# A nanobody against 5-carboxymethyl-2-hydroxymuconate isomerase, variant by variant

The starting design was a 116-residue nanobody (VHH) resting against a mostly helical patch of its target, 5-carboxymethyl-2-hydroxymuconate isomerase from an Actinomycetes bacterium. However plausible they seem, all structures and binding effects described here were computed, not measured.

Target sequence: MPHLTLEYTTNLVDFDVASALRRINQTVIDSGLFDEGDVKSRAVPLKEFLVGIKSEGRTFLHLTVAMSARGQGPESDMAKALGEVLVEALGSRRSYCTQACVEIVHVNTSTYVKRVLDRANV

Starting nanobody: EVQLVESGGGLVQAGGSLRLSCAASGSISNVFVMGWYRQAPGKQRVVVASIFANGGIYYSNSVKGRFTISRDNAKNTVYLQMNSLKPEDTAVYYCWLFQIGVGKYWGQGTQVTVSS

This is the structural model for those sequences.
Amino acid sequence: MPHLTLEYTTNLVDFDVASALRRINQTVIDSGLFDEGDVKSRAVPLKEFLVGIKSEGRTFLHLTVAMSARGQGPESDMAKALGEVLVEALGSRRSYCTQACVEIVHVNTSTYVKRVLDRANV
Amino acid sequence: EVQLVESGGGLVQAGGSLRLSCAASGSISNVFVMGWYRQAPGKQRVVVASIFANGGIYYSNSVKGRFTISRDNAKNTVYLQMNSLKPEDTAVYYCWLFQIGVGKYWGQGTQVTVSS
């Protein structure tokens, strides 16, 4: 771990999801809190979504970072940095009001398992 | 461009102390994190301590309670106070800085040697 999930509304026109994931991963790696190969992200397009009770002119992103605890200070700073990354990834050409949200959640390490399987052929 | 210059390394007996300094100069803006990595002979470079833009601090488990990271914003300088040094702390210590939207910078490294 960490595991990152970027949920985004499909009404985000011209949103380069692959570039966003790369920038997100780079920021997490460059925090120095995790090994590069352990940082795993995925994007989930939201076709059905609602912001408040209005169906038009609204979009959002929600980045969840599931990780082992690193302390409130470093976690708060990382969440703020990732918020800046999301804003940069959205660019200046926004047709709708957009909310970019970041949340850190803690994984119970006693119930988390990772197995690393090397390539069978060399 | 940013330049990082480390100082304060040297030879010390086990149980002793050293203080490392890292002065940053150049185009310093939007710093996310500064800190220290170390690389022991034949090993990978690993994090020692980090200090974040808003004052959050992280220590690796191997140095927690023995090392203290601090920053002087007026001098753009980060420090690493290393107490209760052990032979396994022997490494080249690298200062490191990451700027959002720009990239990561490394110092040249300073040798710390802890004799038993």

Residues are numbered sequentially along each chain, not by an antibody scheme. All three binding loops (CDRs) met the target. In CDR1, Phe32 lay against target Ser31, Asp77, Met78 and Ala81, while Asn30 hydrogen-bonded to target Glu84. In CDR2, Phe52 covered target Leu33, Pro74 and Asp77, Asn54 hydrogen-bonded to that same aspartate, and Tyr58 rested on target Leu33 and Arg70.

In CDR3, Trp96, Phe98 and Lys104 gathered around target Asp30, the lysine forming a salt bridge, and Ile100 touched target Ala81 and Glu84. A script chose the mutations, all on the nanobody, applying each set to the best design so far, called the working design.

## 1. Phe32Leu and Phe52Trp

The variant carrying Phe32Leu and Phe52Trp ranked worse than the starting design. The original rings lay beside target Asp77 and covered nonpolar neighbours such as Met78 and Pro74. Shrinking one side chain while enlarging the other may have spoiled that fit, but the variant could not be placed confidently on the target.

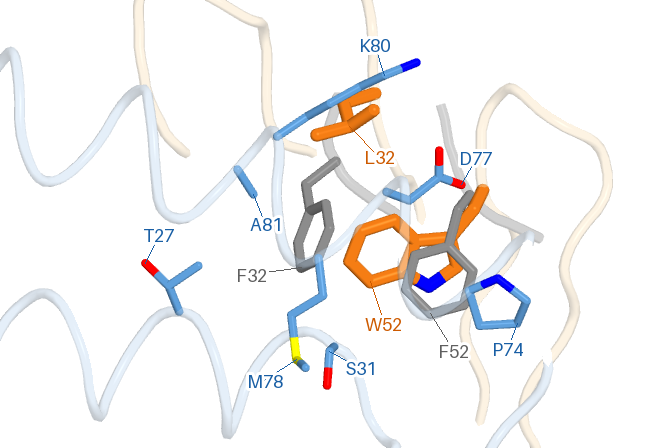
Phe32Leu and Phe52Trp near target Pro74, Asp77 and Met78, with old side chains gray, new ones orange and target residues blue. Dashes in these pictures mark polar contacts in a single prediction; only those that persist from model to model count as bonds in the text.

## 2. Asn30Asp, Ser50Gly and Asn54Tyr

Predicted binding was weaker with Asn30Asp, Ser50Gly and Asn54Tyr. The asparagines had hydrogen-bonded to target Glu84 and Asp77, whereas Ser50 only grazed target Ser31. No reliable pose emerged, but aspartate could have repelled Glu84, and tyrosine may have been too long to reproduce the bonding to Asp77.

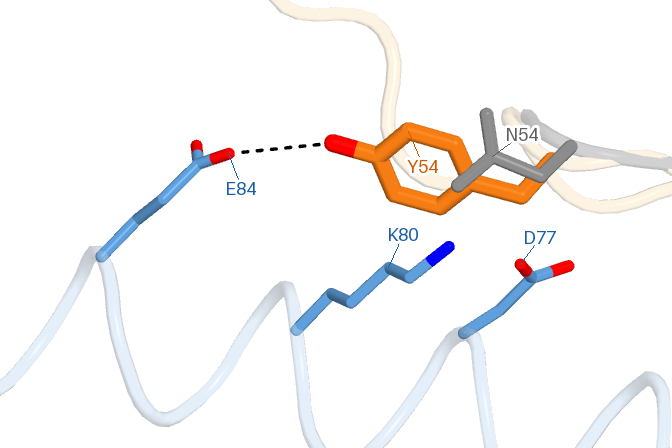
Asn54Tyr beside target Asp77, Lys80 and Glu84.

## 3. Phe32Tyr and Lys104Arg

Together, Phe32Tyr and Lys104Arg were predicted to destabilize the complex. Tyrosine added a hydroxyl to a ring that had touched target Met78 and Ala81, and burying an unpaired polar group is usually costly. Arginine kept the charge that had paired with target Asp30 but changed its geometry. With the pose uncertain, either could have been responsible.

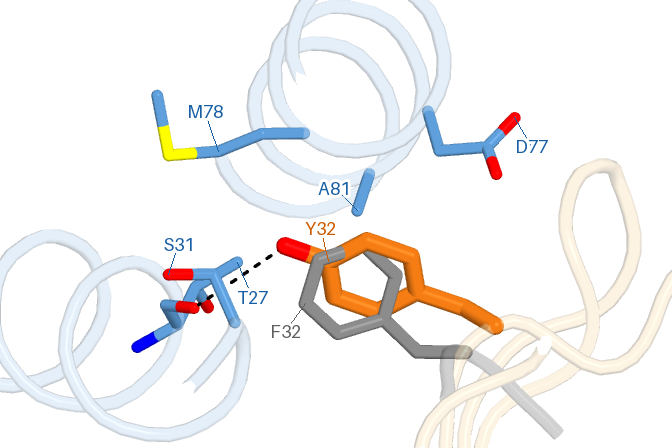
Phe32Tyr among target Ser31, Met78 and Ala81.

## 4. Phe32Leu and Gly56Ser

With Phe32Leu and Gly56Ser, the nanobody was predicted to bind worse. Gly56 had only brushed target Gly73, Pro74 and Asp77, and the new contacts could not be established. Leucine at binder position 32 had now appeared in two losing variants, suggesting that the flat ring mattered, although neither isolated it.

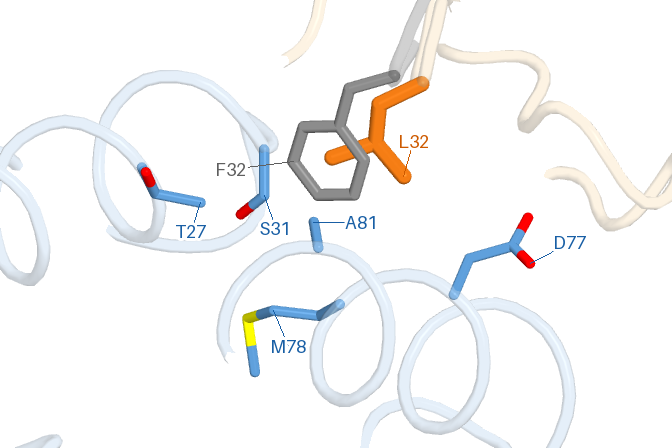
Phe32Leu near target Ser31, Asp77 and Met78.

## 5. Asn30Tyr and Phe52Asn

Combining Asn30Tyr with Phe52Asn made predicted binding far weaker. A small polar amide was probably a poor substitute for the ring that had covered target Leu33 and Pro74. Tyrosine may also have forfeited the hydrogen bond to target Glu84, though there was no dependable pose to confirm either idea.

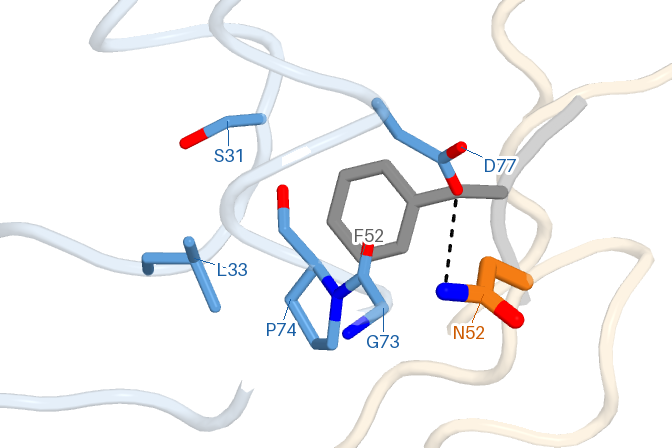
Phe52Asn near target Leu33, Pro74 and Asp77.

## 6. Phe32His and Asn54Tyr

The modelled interface deteriorated with Phe32His and Asn54Tyr. Both original residues had touched target Asp77, and where their replacements sat was unclear. Histidine kept a ring, but perhaps one too polar for target Met78 and Ala81, while tyrosine brought bulk to a compact hydrogen-bonding site.

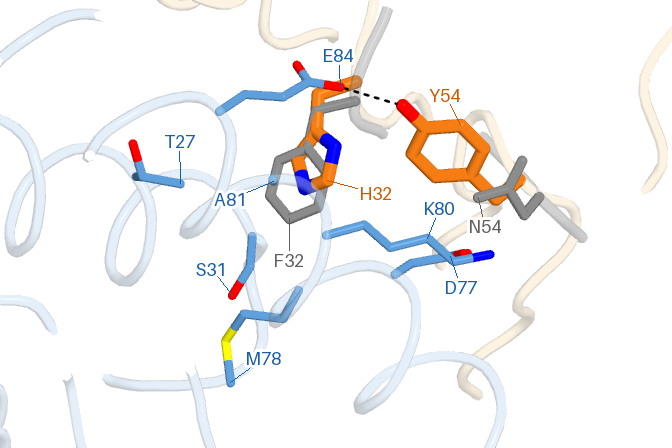
Phe32His and Asn54Tyr around target Asp77, Met78 and Ala81.

## 7. Asn30Lys, Phe32Trp and Phe98Tyr

A variant with Asn30Lys, Phe32Trp and Phe98Tyr ranked worse. Lysine could in principle have paired with target Glu84, but no trustworthy pose showed this. Both phenylalanines gave way to larger, more polar side chains, which may have fitted poorly near target Met78 and Thr27, respectively.

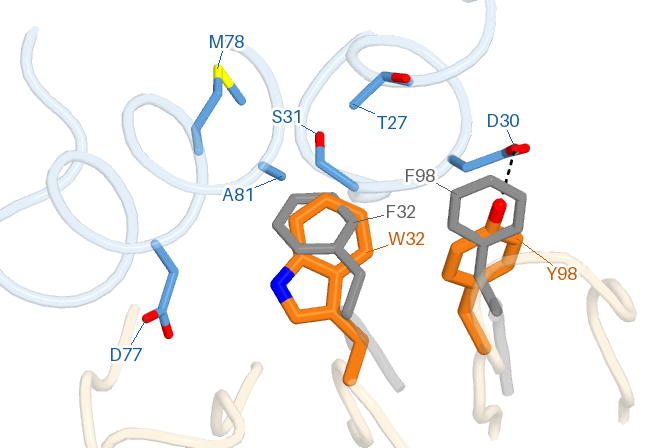
Phe32Trp and Phe98Tyr with target Thr27, Asp30 and Met78.

## 8. Phe52Leu and Gly56Ser

Phe52Leu and Gly56Ser weakened predicted binding. Leucine remained hydrophobic but lacked the broad face that phenylalanine had laid on target Leu33 and Pro74, so shape may have mattered. The binding geometry was unresolved, and the serine's share could not be separated.

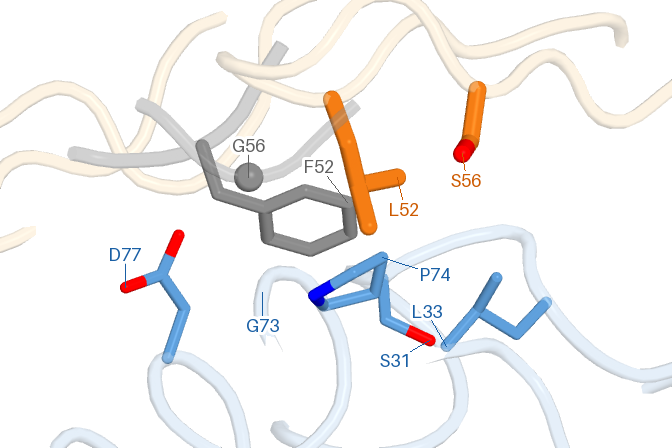
Phe52Leu and Gly56Ser near target Leu33, Gly73 and Pro74.

## 9. Val33Met, Ser50Pro and Ile100Val

Val33Met, Ser50Pro and Ile100Val were jointly predicted to destabilize the complex. Binder Val33 and Ser50 had made little contact, while Ile100 had leaned on target Ala81 and Glu84. Valine shortened that reach, and proline could have distorted the strand leading into CDR2, but the pose was too doubtful to settle the cause.

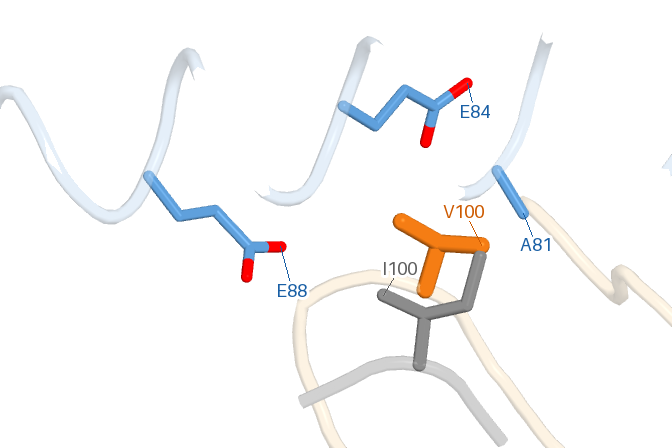
Ile100Val beside target Ala81, Glu84 and Glu88.

## 10. Phe32Ile and Phe98Lys

The nanobody bearing Phe32Ile and Phe98Lys was predicted to bind far worse. It lost the rings that had met target Met78 and Thr27, and found no convincing placement. Any attraction between the lysine and target Asp30 apparently failed to compensate. The starting nanobody remained the working design.

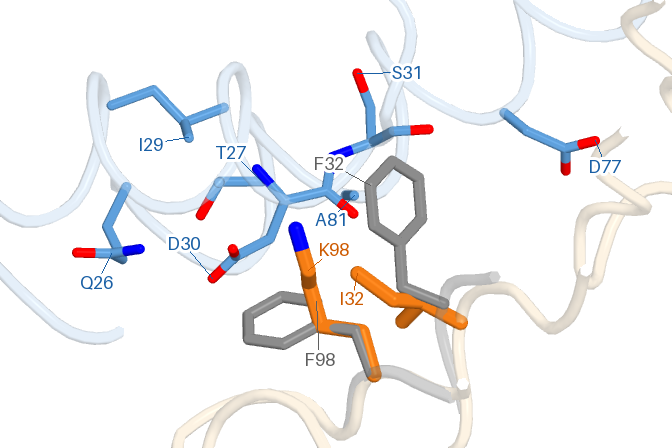
Phe32Ile and Phe98Lys, laid onto the earlier design's pose, near target Thr27, Asp30 and Ala81.

## 11. Asn54Ser and Phe98Pro

Predicted binding was stronger with Asn54Ser and Phe98Pro, and both entered the working design. Serine preserved the hydrogen bonding to target Asp77 and added a bond to the backbone of target Gly73, suggesting that a short hydroxyl side chain suited this spot.

Proline only skimmed target Asp30, but the backbone of binder Gly101 gained a hydrogen bond to target Thr27. Meanwhile, binder Asn30 lost its bond to target Glu84, and Trp96 and Ile100 loosened their packing. The improvement therefore came with a rearranged interface, and neither mutation could be credited alone.

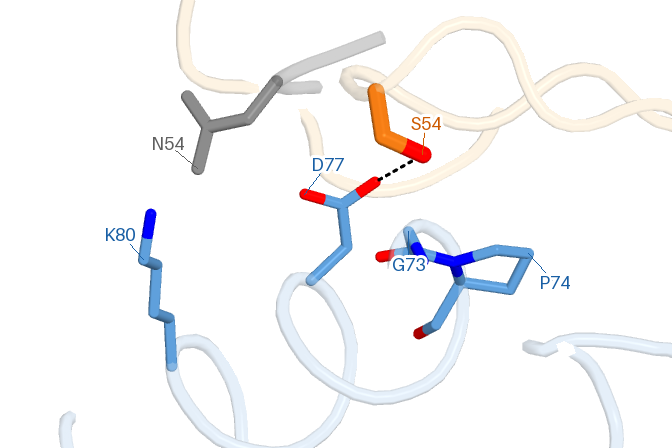
Asn54Ser beside target Gly73, Pro74 and Asp77.

## 12. Phe52Ala, Ser54Arg and Ile100Leu

The variant with Phe52Ala, Ser54Arg and Ile100Leu ranked far worse than the new working design. Alanine removed the ring spanning target Ser31, Leu33, Pro74 and Asp77. Arginine, although opposite in charge to Asp77, may have been too long to replace serine's close bonds. Binder Ile100 had made only glancing contact, making it a less likely cause, but the new pose was unreliable.

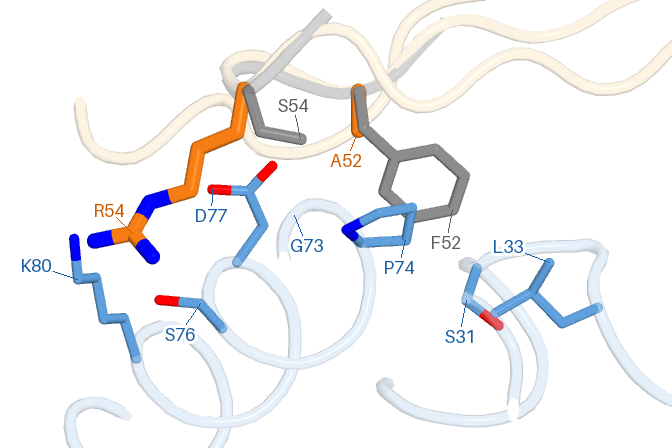
Ser54Arg and Phe52Ala, laid onto the earlier design's pose, near target Leu33, Gly73 and Asp77.

## 13. Ala53Arg, Gly56Ser and Trp96Gln

The modelled interface improved with Ala53Arg, Gly56Ser and Trp96Gln, and all were carried forward. Where Ala53 had bonded through its backbone to target Asp77, arginine formed a salt bridge with target Glu84. Ser56 turned a faint contact into packing against target Gly73 and Pro74, with hydrogen bonds to Asp77 and the Gly73 backbone. Gln96, like the tryptophan just before it, hardly reached target Asp30.

Binder Ser54 gave up Gly73 and its own backbone bond to Asp77. Elsewhere, binder Val33 and Val47 settled against target Asp30 and Gly32, respectively, and Ser50 bonded to the backbone of target Ser31. Gly56Ser had earlier appeared in losing variants, possibly because each also sacrificed a phenylalanine.

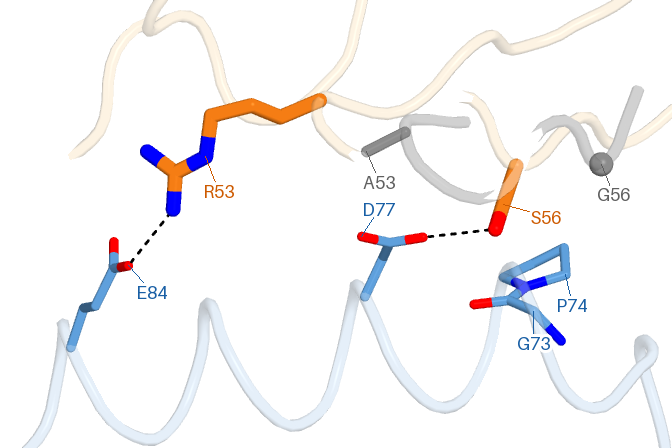
Gly56Ser and Ala53Arg with target Gly73, Pro74, Asp77 and Glu84.

## 14. Phe52Tyr and Ser54Phe

Phe52Tyr and Ser54Phe were predicted to destabilize the complex greatly and were discarded. Phenylalanine at position 54 had no hydroxyl to offer target Asp77, while tyrosine added one to the ring that had covered nonpolar target Leu33 and Pro74. Both changes plausibly mismatched their surroundings, although the new contacts remained unknown.

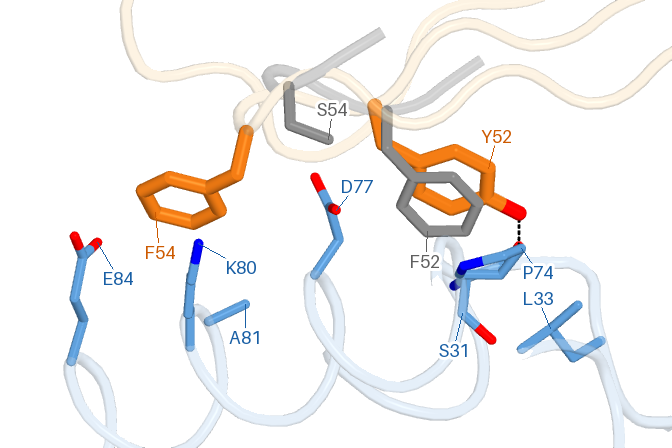
Phe52Tyr and Ser54Phe near target Leu33, Pro74 and Asp77.

## 15. Pro98Val and Gly101Ala

With Pro98Val and Gly101Ala, the nanobody was predicted to bind far better and became the working design. Valine rested on target Asp30, as proline by then did. Alanine met target Glu88, whereas glycine had only grazed target Arg23.

Several earlier contacts returned: binder Asn30 bonded to target Glu84, the Ser54 backbone bonded to target Asp77, and Ile100 touched target Ala81. Binder Val33 lost its packing. The local changes seemed modest for so large a gain, so replacing a rigid proline and a flexible glycine may have let CDR3 adopt a better shape.

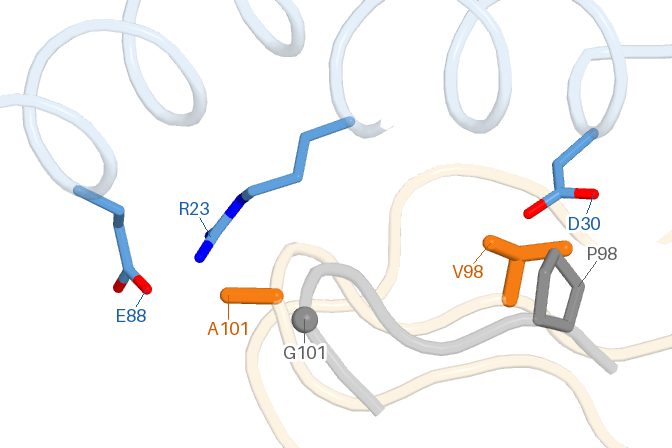
Pro98Val and Gly101Ala with target Arg23, Asp30 and Glu88.

## 16. Ser54Thr, Ser56Gly and Ala101Phe

Predicted binding was weaker with Ser54Thr, Ser56Gly and Ala101Phe, so none was kept. Threonine retained the bonds to target Asp77, and phenylalanine spread across target Glu84, Val85 and Glu88. Glycine, however, surrendered the hydrogen bonds to target Gly73 and Asp77. Binder Asn30 and Ile100 also lost their hold on Glu84, as did Val47 on target Gly32. These losses probably outweighed the extra packing.

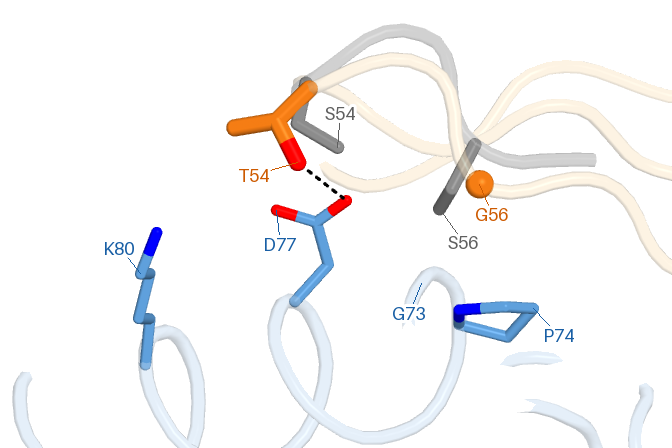
Ser56Gly and Ser54Thr beside target Gly73, Pro74 and Asp77.

## The resulting design

Variant 15 was the best overall, ranking far better than the start with a confidently predicted interface. It carried Ala53Arg, Asn54Ser, Gly56Ser, Trp96Gln, Phe98Val (by way of proline) and Gly101Ala.

Final nanobody: EVQLVESGGGLVQAGGSLRLSCAASGSISNVFVMGWYRQAPGKQRVVVASIFRSGSIYYSNSVKGRFTISRDNAKNTVYLQMNSLKPEDTAVYYCQLVQIAVGKYWGQGTQVTVSS

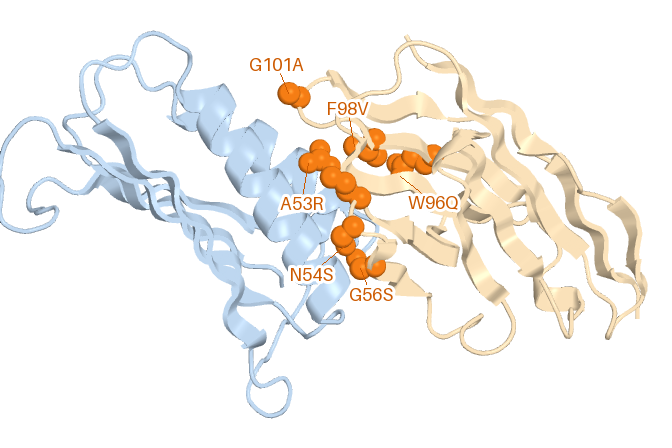
The whole final complex, with the target pale blue, the binder pale orange and side chains that differ from the start as orange spheres.

## What this target wanted from a binder

Because mutations always came in groups, preferences at single positions are inferences. The predictions favored phenylalanine at binder positions 32 and 52, covering target Met78 and Ala81, and Leu33 and Pro74, respectively, with binder Tyr58 alongside. Every variant that replaced either phenylalanine ranked worse, even when the substitute was aromatic.

Around this core, they favored polar partners for the target's acidic residues: serines at binder positions 54 and 56 for Asp77, Arg53 and Asn30 for Glu84, and Lys104 for Asp30. In CDR3, the best predicted fit used the aliphatic side chains Val98, Ile100 and Ala101, and needed no ring at 96 or 98. The predictions argued against altering the core phenylalanines, putting bulky residues at 54, or trading the hydrogen bonds of Ser56 for more packing elsewhere.